Scientist: The target is an actinomycete protein containing a limonene-1,2-epoxide hydrolase domain, and the starting design is a 94-residue minibinder.

Target: MSAADEASVLDFFSCWETNEVDRMMTFFTPDAEYIDVPLPHREPGTEAIRAHIAGTLDGLTLKIETLHIGSTADGVILTERIDYIGVKGSDAPDVALPVMGVMEMQGGRIAVWRDYFDVGFLEAGLGISLR

Starting design: SFENIELTRKSKLGAEFVYTAGDAAFTFIVVLEGDRVGEIAVIEGNEDLAEEELEPGESLDELVARLKEKFADNPELVAALDQALAATKEVLAQ

Predicted structure:
């Protein structure tokens, strides 16, 4: 299922520019986890994911550039990305954040999403505390 | 007659359809490569039933026919594949 799952992941990433939160939620399983590995973990489930995505897109802009995407033999999706993150209403440059992401897929949907990144670099670039 | 299939996601990279009829429920993920289908994945619940690439020189109708033959012992999935084919053609025509 790796090619269909890779396409779904790329499609999900493209949604971050459109602010269509309801559409973004269709990419997750009901009990999905979205984990920013260097940050405190959110509660499981799509309510926590929706709250995080909506809160993020209320204050920030995201454009995701996928540099590499692949899959393991057992169907885990792996990505290397640059996430361009800006603050709405600011004329400061976007932060170009390198991210390594892991997605565990089930039934064509994301069951677990873990992102690995330098949180200090992000905080410095955005001028905010995330911890 | 009404269709049992719903387009649940669409982009230039792919489409997702969900078929429901009585107790039967199937998900189809159609991977798009430009203006053509690159492959179709067939899912039931959390189970990945098949993923078939379009072969060189093969039409979408022929790809779906291969899937229908693979699942010939499952008449509801065969019916679902007929609706997925029609729905995919509508997506491609847009």
């Amino acid at each position: 299922m790796s090619a269909a799952d890779e396409a779904s992941v790329l499609d999900f990433f493209s949604c971050w520019e459109t602010n269509e939160v309801d559409r973004m939620m269709t990419f997750f399983t009901p009990d999905a986890e979205y984990i920013d590995v260097p940050l405190p973990h959110r509660e499981p489930g799509t309510e926590a994911i929706r709250a995080h995505i909506a809160g993020t897109l209320d204050g920030l802009t995201l454009k995701i550039e996928t540099l590499h995407i692949g899959s393991t033999a057992d169907g885990v999706i792996l990505t290397e990305r640059i996430d361009y993150i800006g603050v709405k209403g600011s004329d400061a440059p976007d932060v170009a954040l390198p991210v390594m992401g892991v997605m565990e897929m089930q039934g064509g949907r994301i069951a677990v999403w873990r992102d690995y990144f330098d949180v200090g670099f992000l905080e410095a670039g955005l001028g905010i505390s995330l911890r | 007659s009404f269709e049992n299939i719903e387009l649940t996601r669409k982009s230039k990279l792919g489409a997702e359809f969900v078929y429901t009829a009585g107790d039967a429920a199937f998900t189809f993920i159609v991977v798009l490569e430009g203006d053509r289908v690159g492959e179709i994945a067939v899912i039931e619940g959390n189970e990945d039933l098949a993923e078939e690439e379009l072969e060189p020189g093969e039409s979408l109708d022929e790809l779906v026919a291969r899937l229908k033959e693979k699942f010939a012992d499952n008449p509801e999935l065969v019916a679902a594949l007929d609706q997925a084919l029609a729905a995919t053609k509508e997506v491609l025509a847009q």

Where do they meet?

Colleague: Mainly the binder's strands lie against the target's N-terminal helix, a helical stretch from R23 to F27, and the turn from Q106 to R109. All structures and binding outcomes here are computed, not measured.

Scientist: The first trial changes binder R to T at position 9 and V to M at 42. R9 hydrogen-bonds to target S8 and the T26 backbone and packs against T26 and F27, while V42 grazes target M1. How would these mutations change the interaction?

Colleague: They would weaken it greatly, the predictions say, leaving no reliable pose. Threonine lacks arginine's reach, but either mutation could be responsible. The starting design remains the running best.

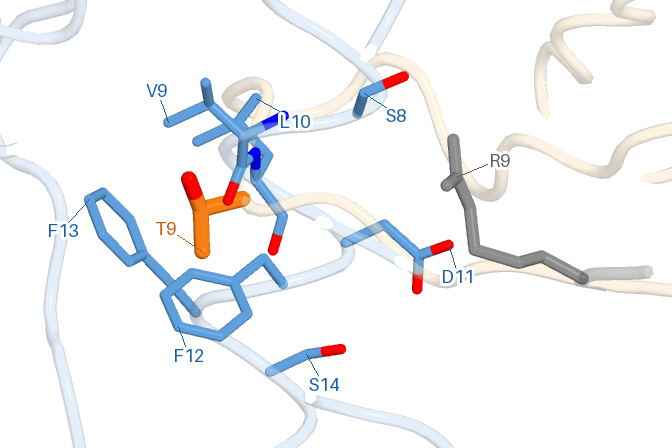
R9T laid onto the earlier pose near target S8 and D11, with the old side chain gray, the new one orange and target residues blue. These views use one predicted model apiece and draw its polar contacts as dashes; the text counts only contacts that most of the models share.

Scientist: Does I to N at position 43 sacrifice binding strength? That strand isoleucine rests on target M1 and G107.

Colleague: Yes, predicted strength is sacrificed, and the placement becomes uncertain. A polar amide is probably a poor substitute for that nonpolar packing.

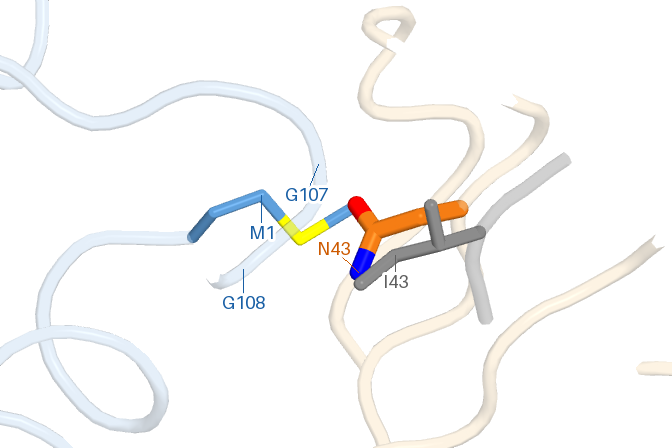
I43N with target M1, G107 and G108.

Scientist: Binder E51 hydrogen-bonds to the target backbone from M1 through A4 and touches M1. Any binding penalty from E to I at position 51?

Colleague: Yes, a predicted penalty, with no settled pose. The first turn of a helix has unpaired backbone NH groups, which glutamate can cap and isoleucine cannot. That likely explains it.

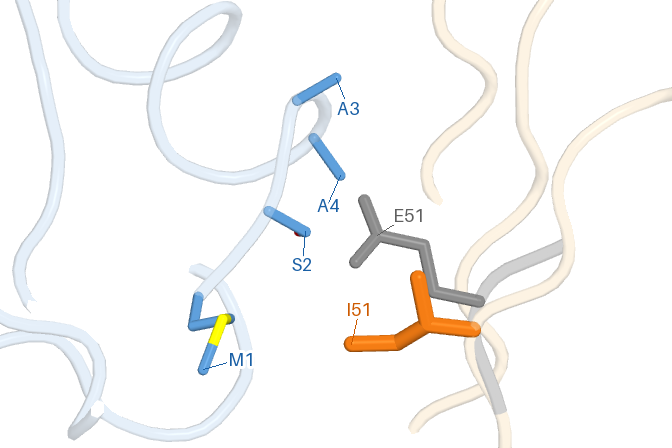
E51I with target M1 through A4.

Scientist: Next come E to N at position 16 and E to Q at 39. E16 forms a salt bridge with target R109, and E39 hydrogen-bonds to the target's A4 backbone. Can you tell me whether this improves or worsens binding?

Colleague: It worsens predicted binding, and the docking is unclear. Both mutations remove a negative charge. Losing the salt bridge is a plausible cause, but their effects can't be separated.

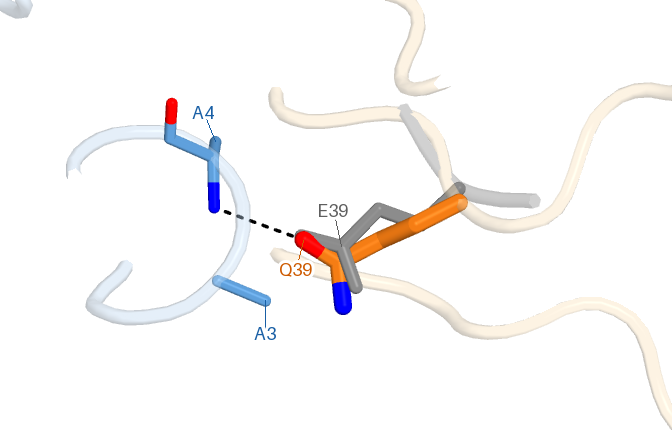
E39Q with target A3 and A4.

Scientist: How would R to A at position 9, on its own, change the interaction? It replaces the arginine reaching target S8, T26 and F27.

Colleague: The model says it would weaken it greatly, and finds no dependable pose. A methyl group can't span those residues or donate hydrogen bonds, so R9 looks like an anchor.

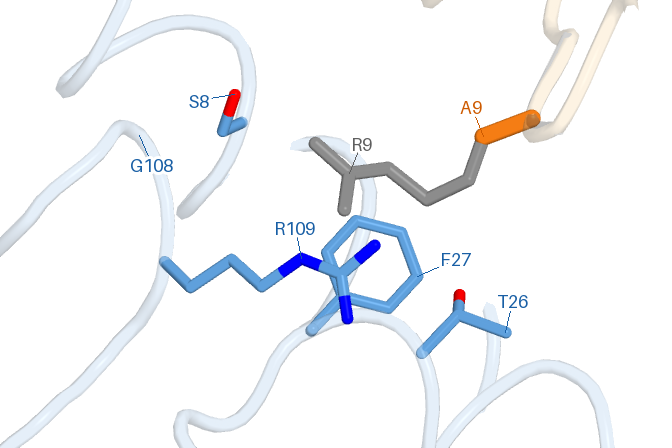
R9A laid onto the earlier pose, with target S8, T26, F27 and R109.

Scientist: Binder I29, on the third strand, lies against target A4 and G108. Does I to E at position 29 sacrifice strength?

Colleague: Yes, modelled strength drops, and the binder has no clear placement. Pressing a carboxylate against alanine and glycine probably strips away its water without supplying a charged partner.

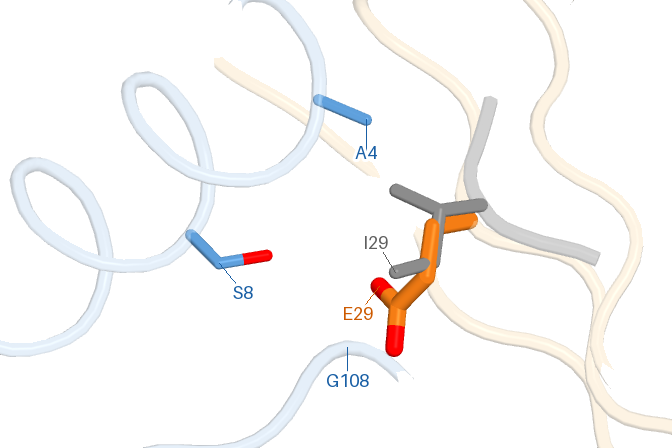
I29E with target A4, S8 and G108.

Scientist: Any penalty from A to K at position 41? That fourth-strand alanine touches target M1.

Colleague: None; it's a predicted bonus, and this becomes the running best. K41 packs against target A4 and forms a salt bridge with D5. Elsewhere, binder E51 gains contacts with target S2 but loses its bond to the M1 backbone. Binder D48 leaves M1 and sits near the like-charged target D5, and binder R9 loses its bond to target S8. The salt bridge may help, though so might the rearrangement.

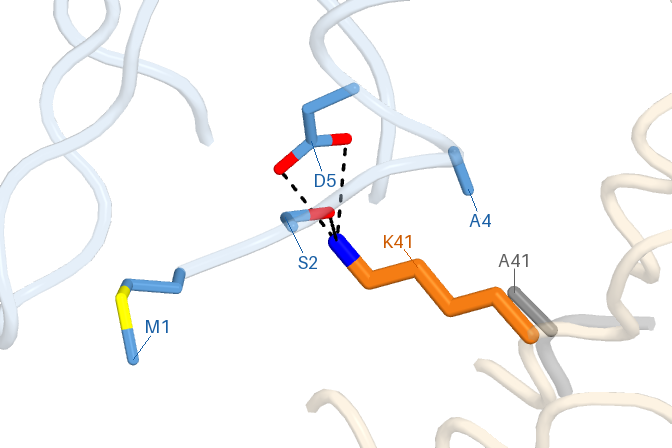
A41K with target M1, S2, A4 and D5.

Scientist: In that design, binder R9 still bonds to the target's T26 backbone and packs against T26 and F27. Does R to E at position 9 improve or worsen binding?

Colleague: It worsens it sharply in the prediction, with no trustworthy pose. Glutamate is shorter and can't donate a hydrogen bond to a backbone carbonyl. It would also bring negative charge toward target D11.

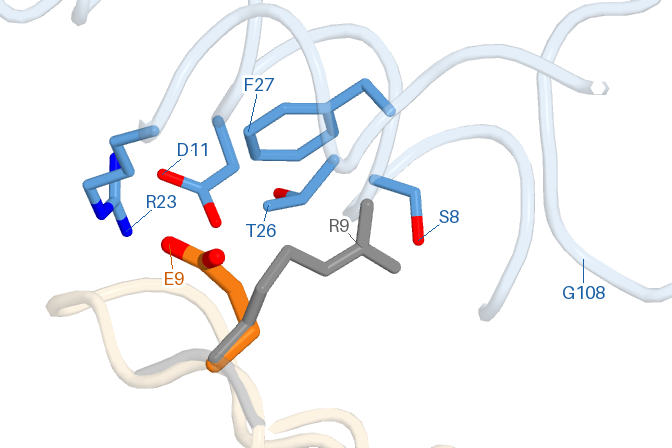
R9E laid onto the earlier pose, with target D11, T26 and F27.

Scientist: Take L to A at position 13 with E to S at 16. L13, in a loop, contacts target L10, and E16 pairs with target R109. How would the interaction change?

Colleague: It is predicted to weaken greatly, and the pose is unresolved. Shortening both side chains presumably costs a hydrophobic contact and a salt bridge, in unknown proportions.

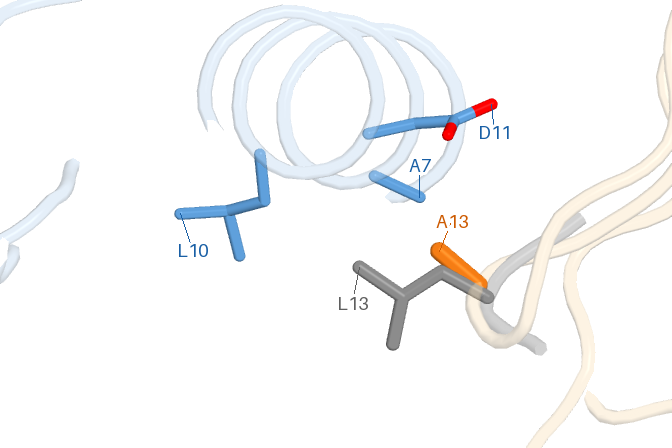
L13A laid onto the earlier pose, with target A7, L10 and D11.

Scientist: Now K to H at position 10 and A to V at 50. K10 bonds through its backbone to target R23, and A50 has no lasting target contact. Do these sacrifice strength?

Colleague: No, predicted strength improves, and both join the running best. H10 keeps the backbone bond and V50 makes no steady contact either, so the contacts don't explain the gain.

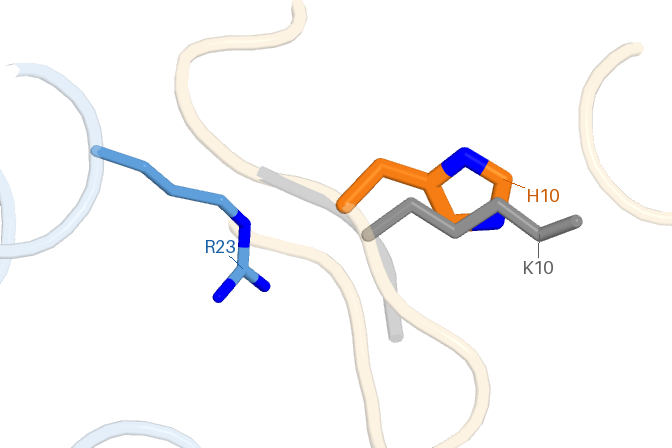
K10H with target R23.

Scientist: Any penalty from S to V at position 11 with N to M at 46? S11 hydrogen-bonds to target D11, and N46, in a loop, leans on target Q106.

Colleague: Yes, a large predicted penalty, and no convincing pose. Valine has no hydroxyl to offer the aspartate, which may be the trouble, but the methionine could contribute too.

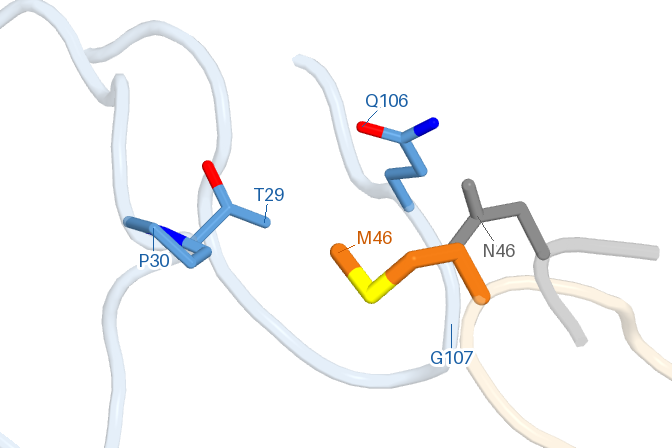
N46M with target T29, P30, Q106 and G107.

Scientist: In the running best, binder R9 packs against target F27 and lies near the like-charged R109. Can you tell me whether R to Y at position 9 improves or worsens binding?

Colleague: It worsens computed binding greatly, leaving the placement in doubt. An aromatic ring might seem a good neighbor for F27, but bulk apparently can't replace arginine's flexible reach and charged tip.

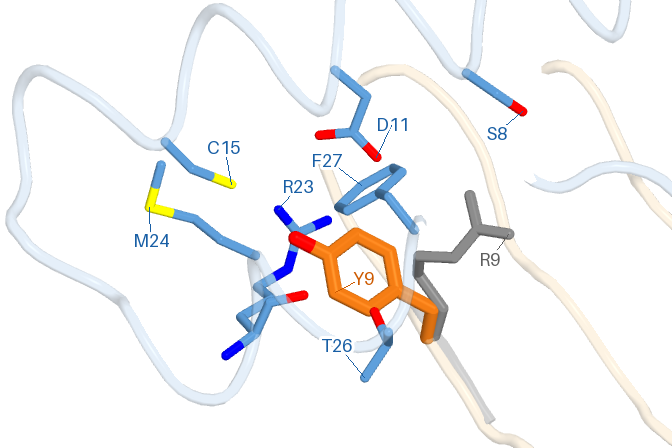
R9Y laid onto the earlier pose, with target S8, D11, T26 and F27.

Scientist: Binder E39 touches target A3 and hydrogen-bonds to the A4 backbone. How would E to H at position 39 change the interaction?

Colleague: It would strengthen it greatly, by the prediction, so H39 enters the running best. It keeps the contact with target A3 and loses the hydrogen bond, so the contacts alone don't account for this. Perhaps the ring fits A3 better, or removing a negative charge helps in an area already holding binder E51 and target D5.

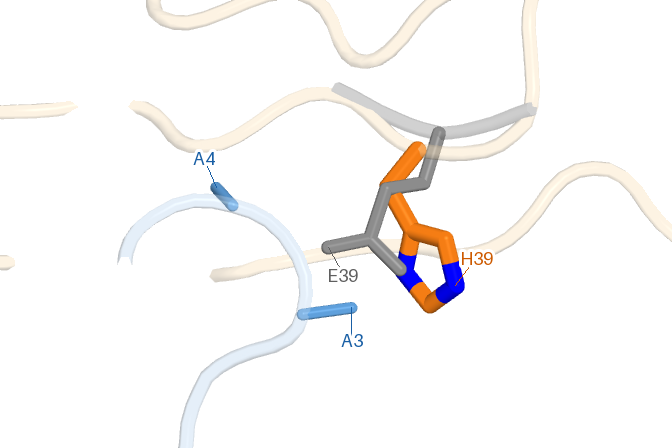
E39H with target A3 and A4.

Scientist: Does going back from K to A at position 41 sacrifice strength? The lysine packs against target A4 and pairs with D5.

Colleague: No, predicted strength is about preserved, though the running best keeps K41. Binder A41, D48 and E51 all settle against target M1, while E51 loses its contacts with S2 and its packing on A4. The M1 packing may compensate. In this background, the salt bridge looks dispensable.

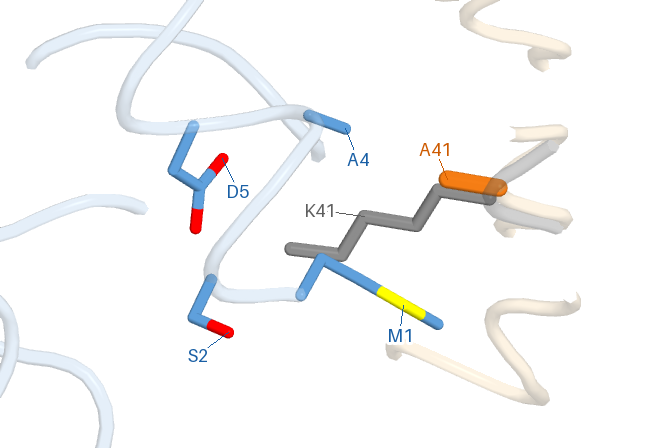
K41A with target M1, S2, A4 and D5.

Scientist: Any penalty from I to V at position 43 with D to H at 48? I43 rests on target G107, and D48 sits near the like-charged target D5.

Colleague: Yes, a heavy one in the model, with no secure pose. Any relief from removing that repulsion isn't enough. Valine may fall short of G107, or histidine may fit badly; the pair doesn't tell us which.

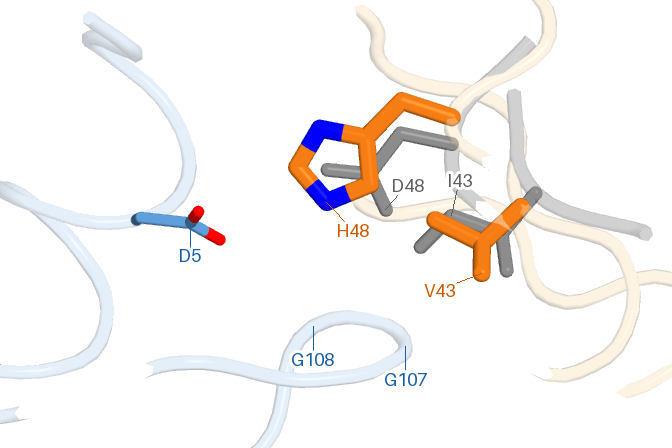
D48H and I43V laid onto the earlier pose, with target D5, G107 and G108.

Scientist: Binder H10 makes a backbone hydrogen bond to target R23. Does returning from H to K at position 10 improve or worsen binding?

Colleague: It worsens predicted binding, although the backbone bond survives. Since V50 stays in place, this shows histidine itself is preferred. One guess is that lysine's positive charge is unwelcome beside target R23.

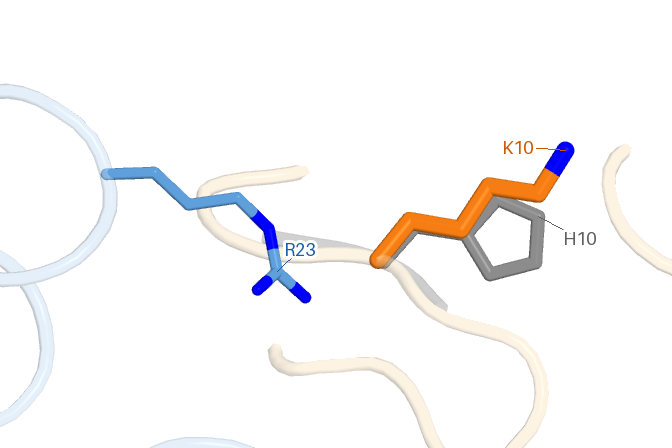
H10K with target R23.

Scientist: Consider R to F at position 9 with K to V at 41. R9 now bonds to target S8 and the T26 and G108 backbones, and packs against F27. K41 contacts target A4 and D5. How would the interaction change?

Colleague: It would be expected to weaken greatly, and no firm pose emerges. Phenylalanine can't make those hydrogen bonds. Given the other results at position 9, it is the likelier cause, though valine's effect isn't isolated.

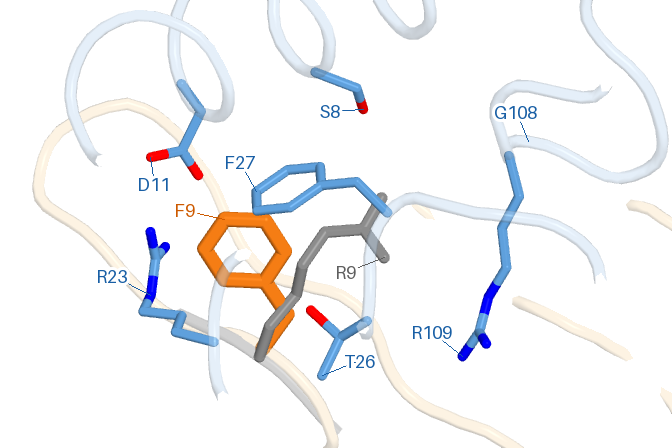
R9F laid onto the earlier pose, with target S8, T26, F27 and G108.

Scientist: Binder E51 bonds to target S2 and the A3 and A4 backbones, and packs against S2 and A4. Does E to F at position 51 sacrifice strength?

Colleague: Yes, a great deal of predicted strength, and the binder's position becomes uncertain. Like isoleucine, phenylalanine can't cap the helix, and its ring may also crowd it.

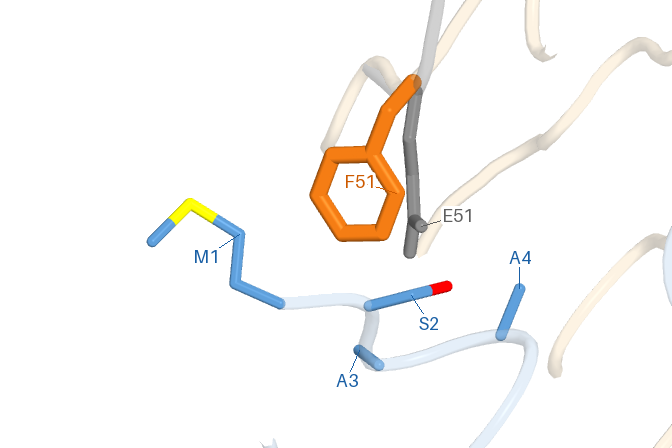
E51F laid onto the earlier pose, with target M1 through A4.

Scientist: Which design is best overall?

Colleague: The one carrying K to H at position 10, E to H at 39, A to K at 41 and A to V at 50. Its predicted binding is far better than the start's, and its interface is modelled with confidence.

Final design: SFENIELTRHSKLGAEFVYTAGDAAFTFIVVLEGDRVGHIKVIEGNEDLVEEELEPGESLDELVARLKEKFADNPELVAALDQALAATKEVLAQ

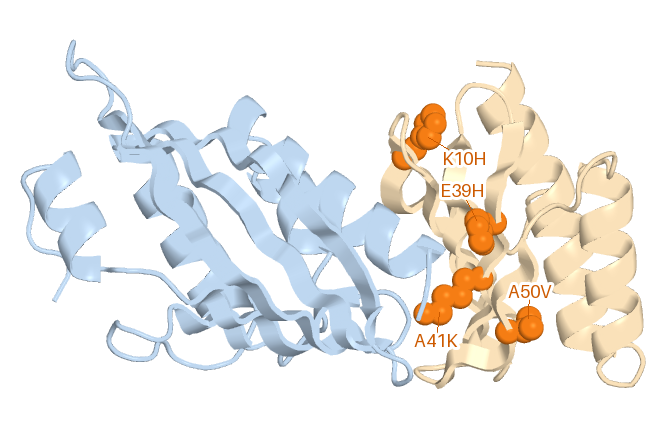
The whole final complex, with the target pale blue, the binder pale orange and side chains that differ from the start as orange spheres.

Scientist: So what does this target want from a binder?

Colleague: The predictions favor two polar anchors: arginine at binder position 9, reaching target S8, T26, F27 and G108, and glutamate at 51, capping the target's N-terminal helix. They favor nonpolar packing from isoleucines at 29 and 43, against target A4, G108 and G107. Histidine is preferred at 10 and 39, for reasons that remain unclear. Position 41 takes lysine or alanine in the best design, and V50 has no demonstrated benefit of its own.

Binder S11, L13, E16, N46 and D48 seem worth keeping, though each changes only alongside another residue. The predictions argue against replacing R9, putting a hydrophobic side chain at 51, or placing a charge at 29 or a polar amide at 43.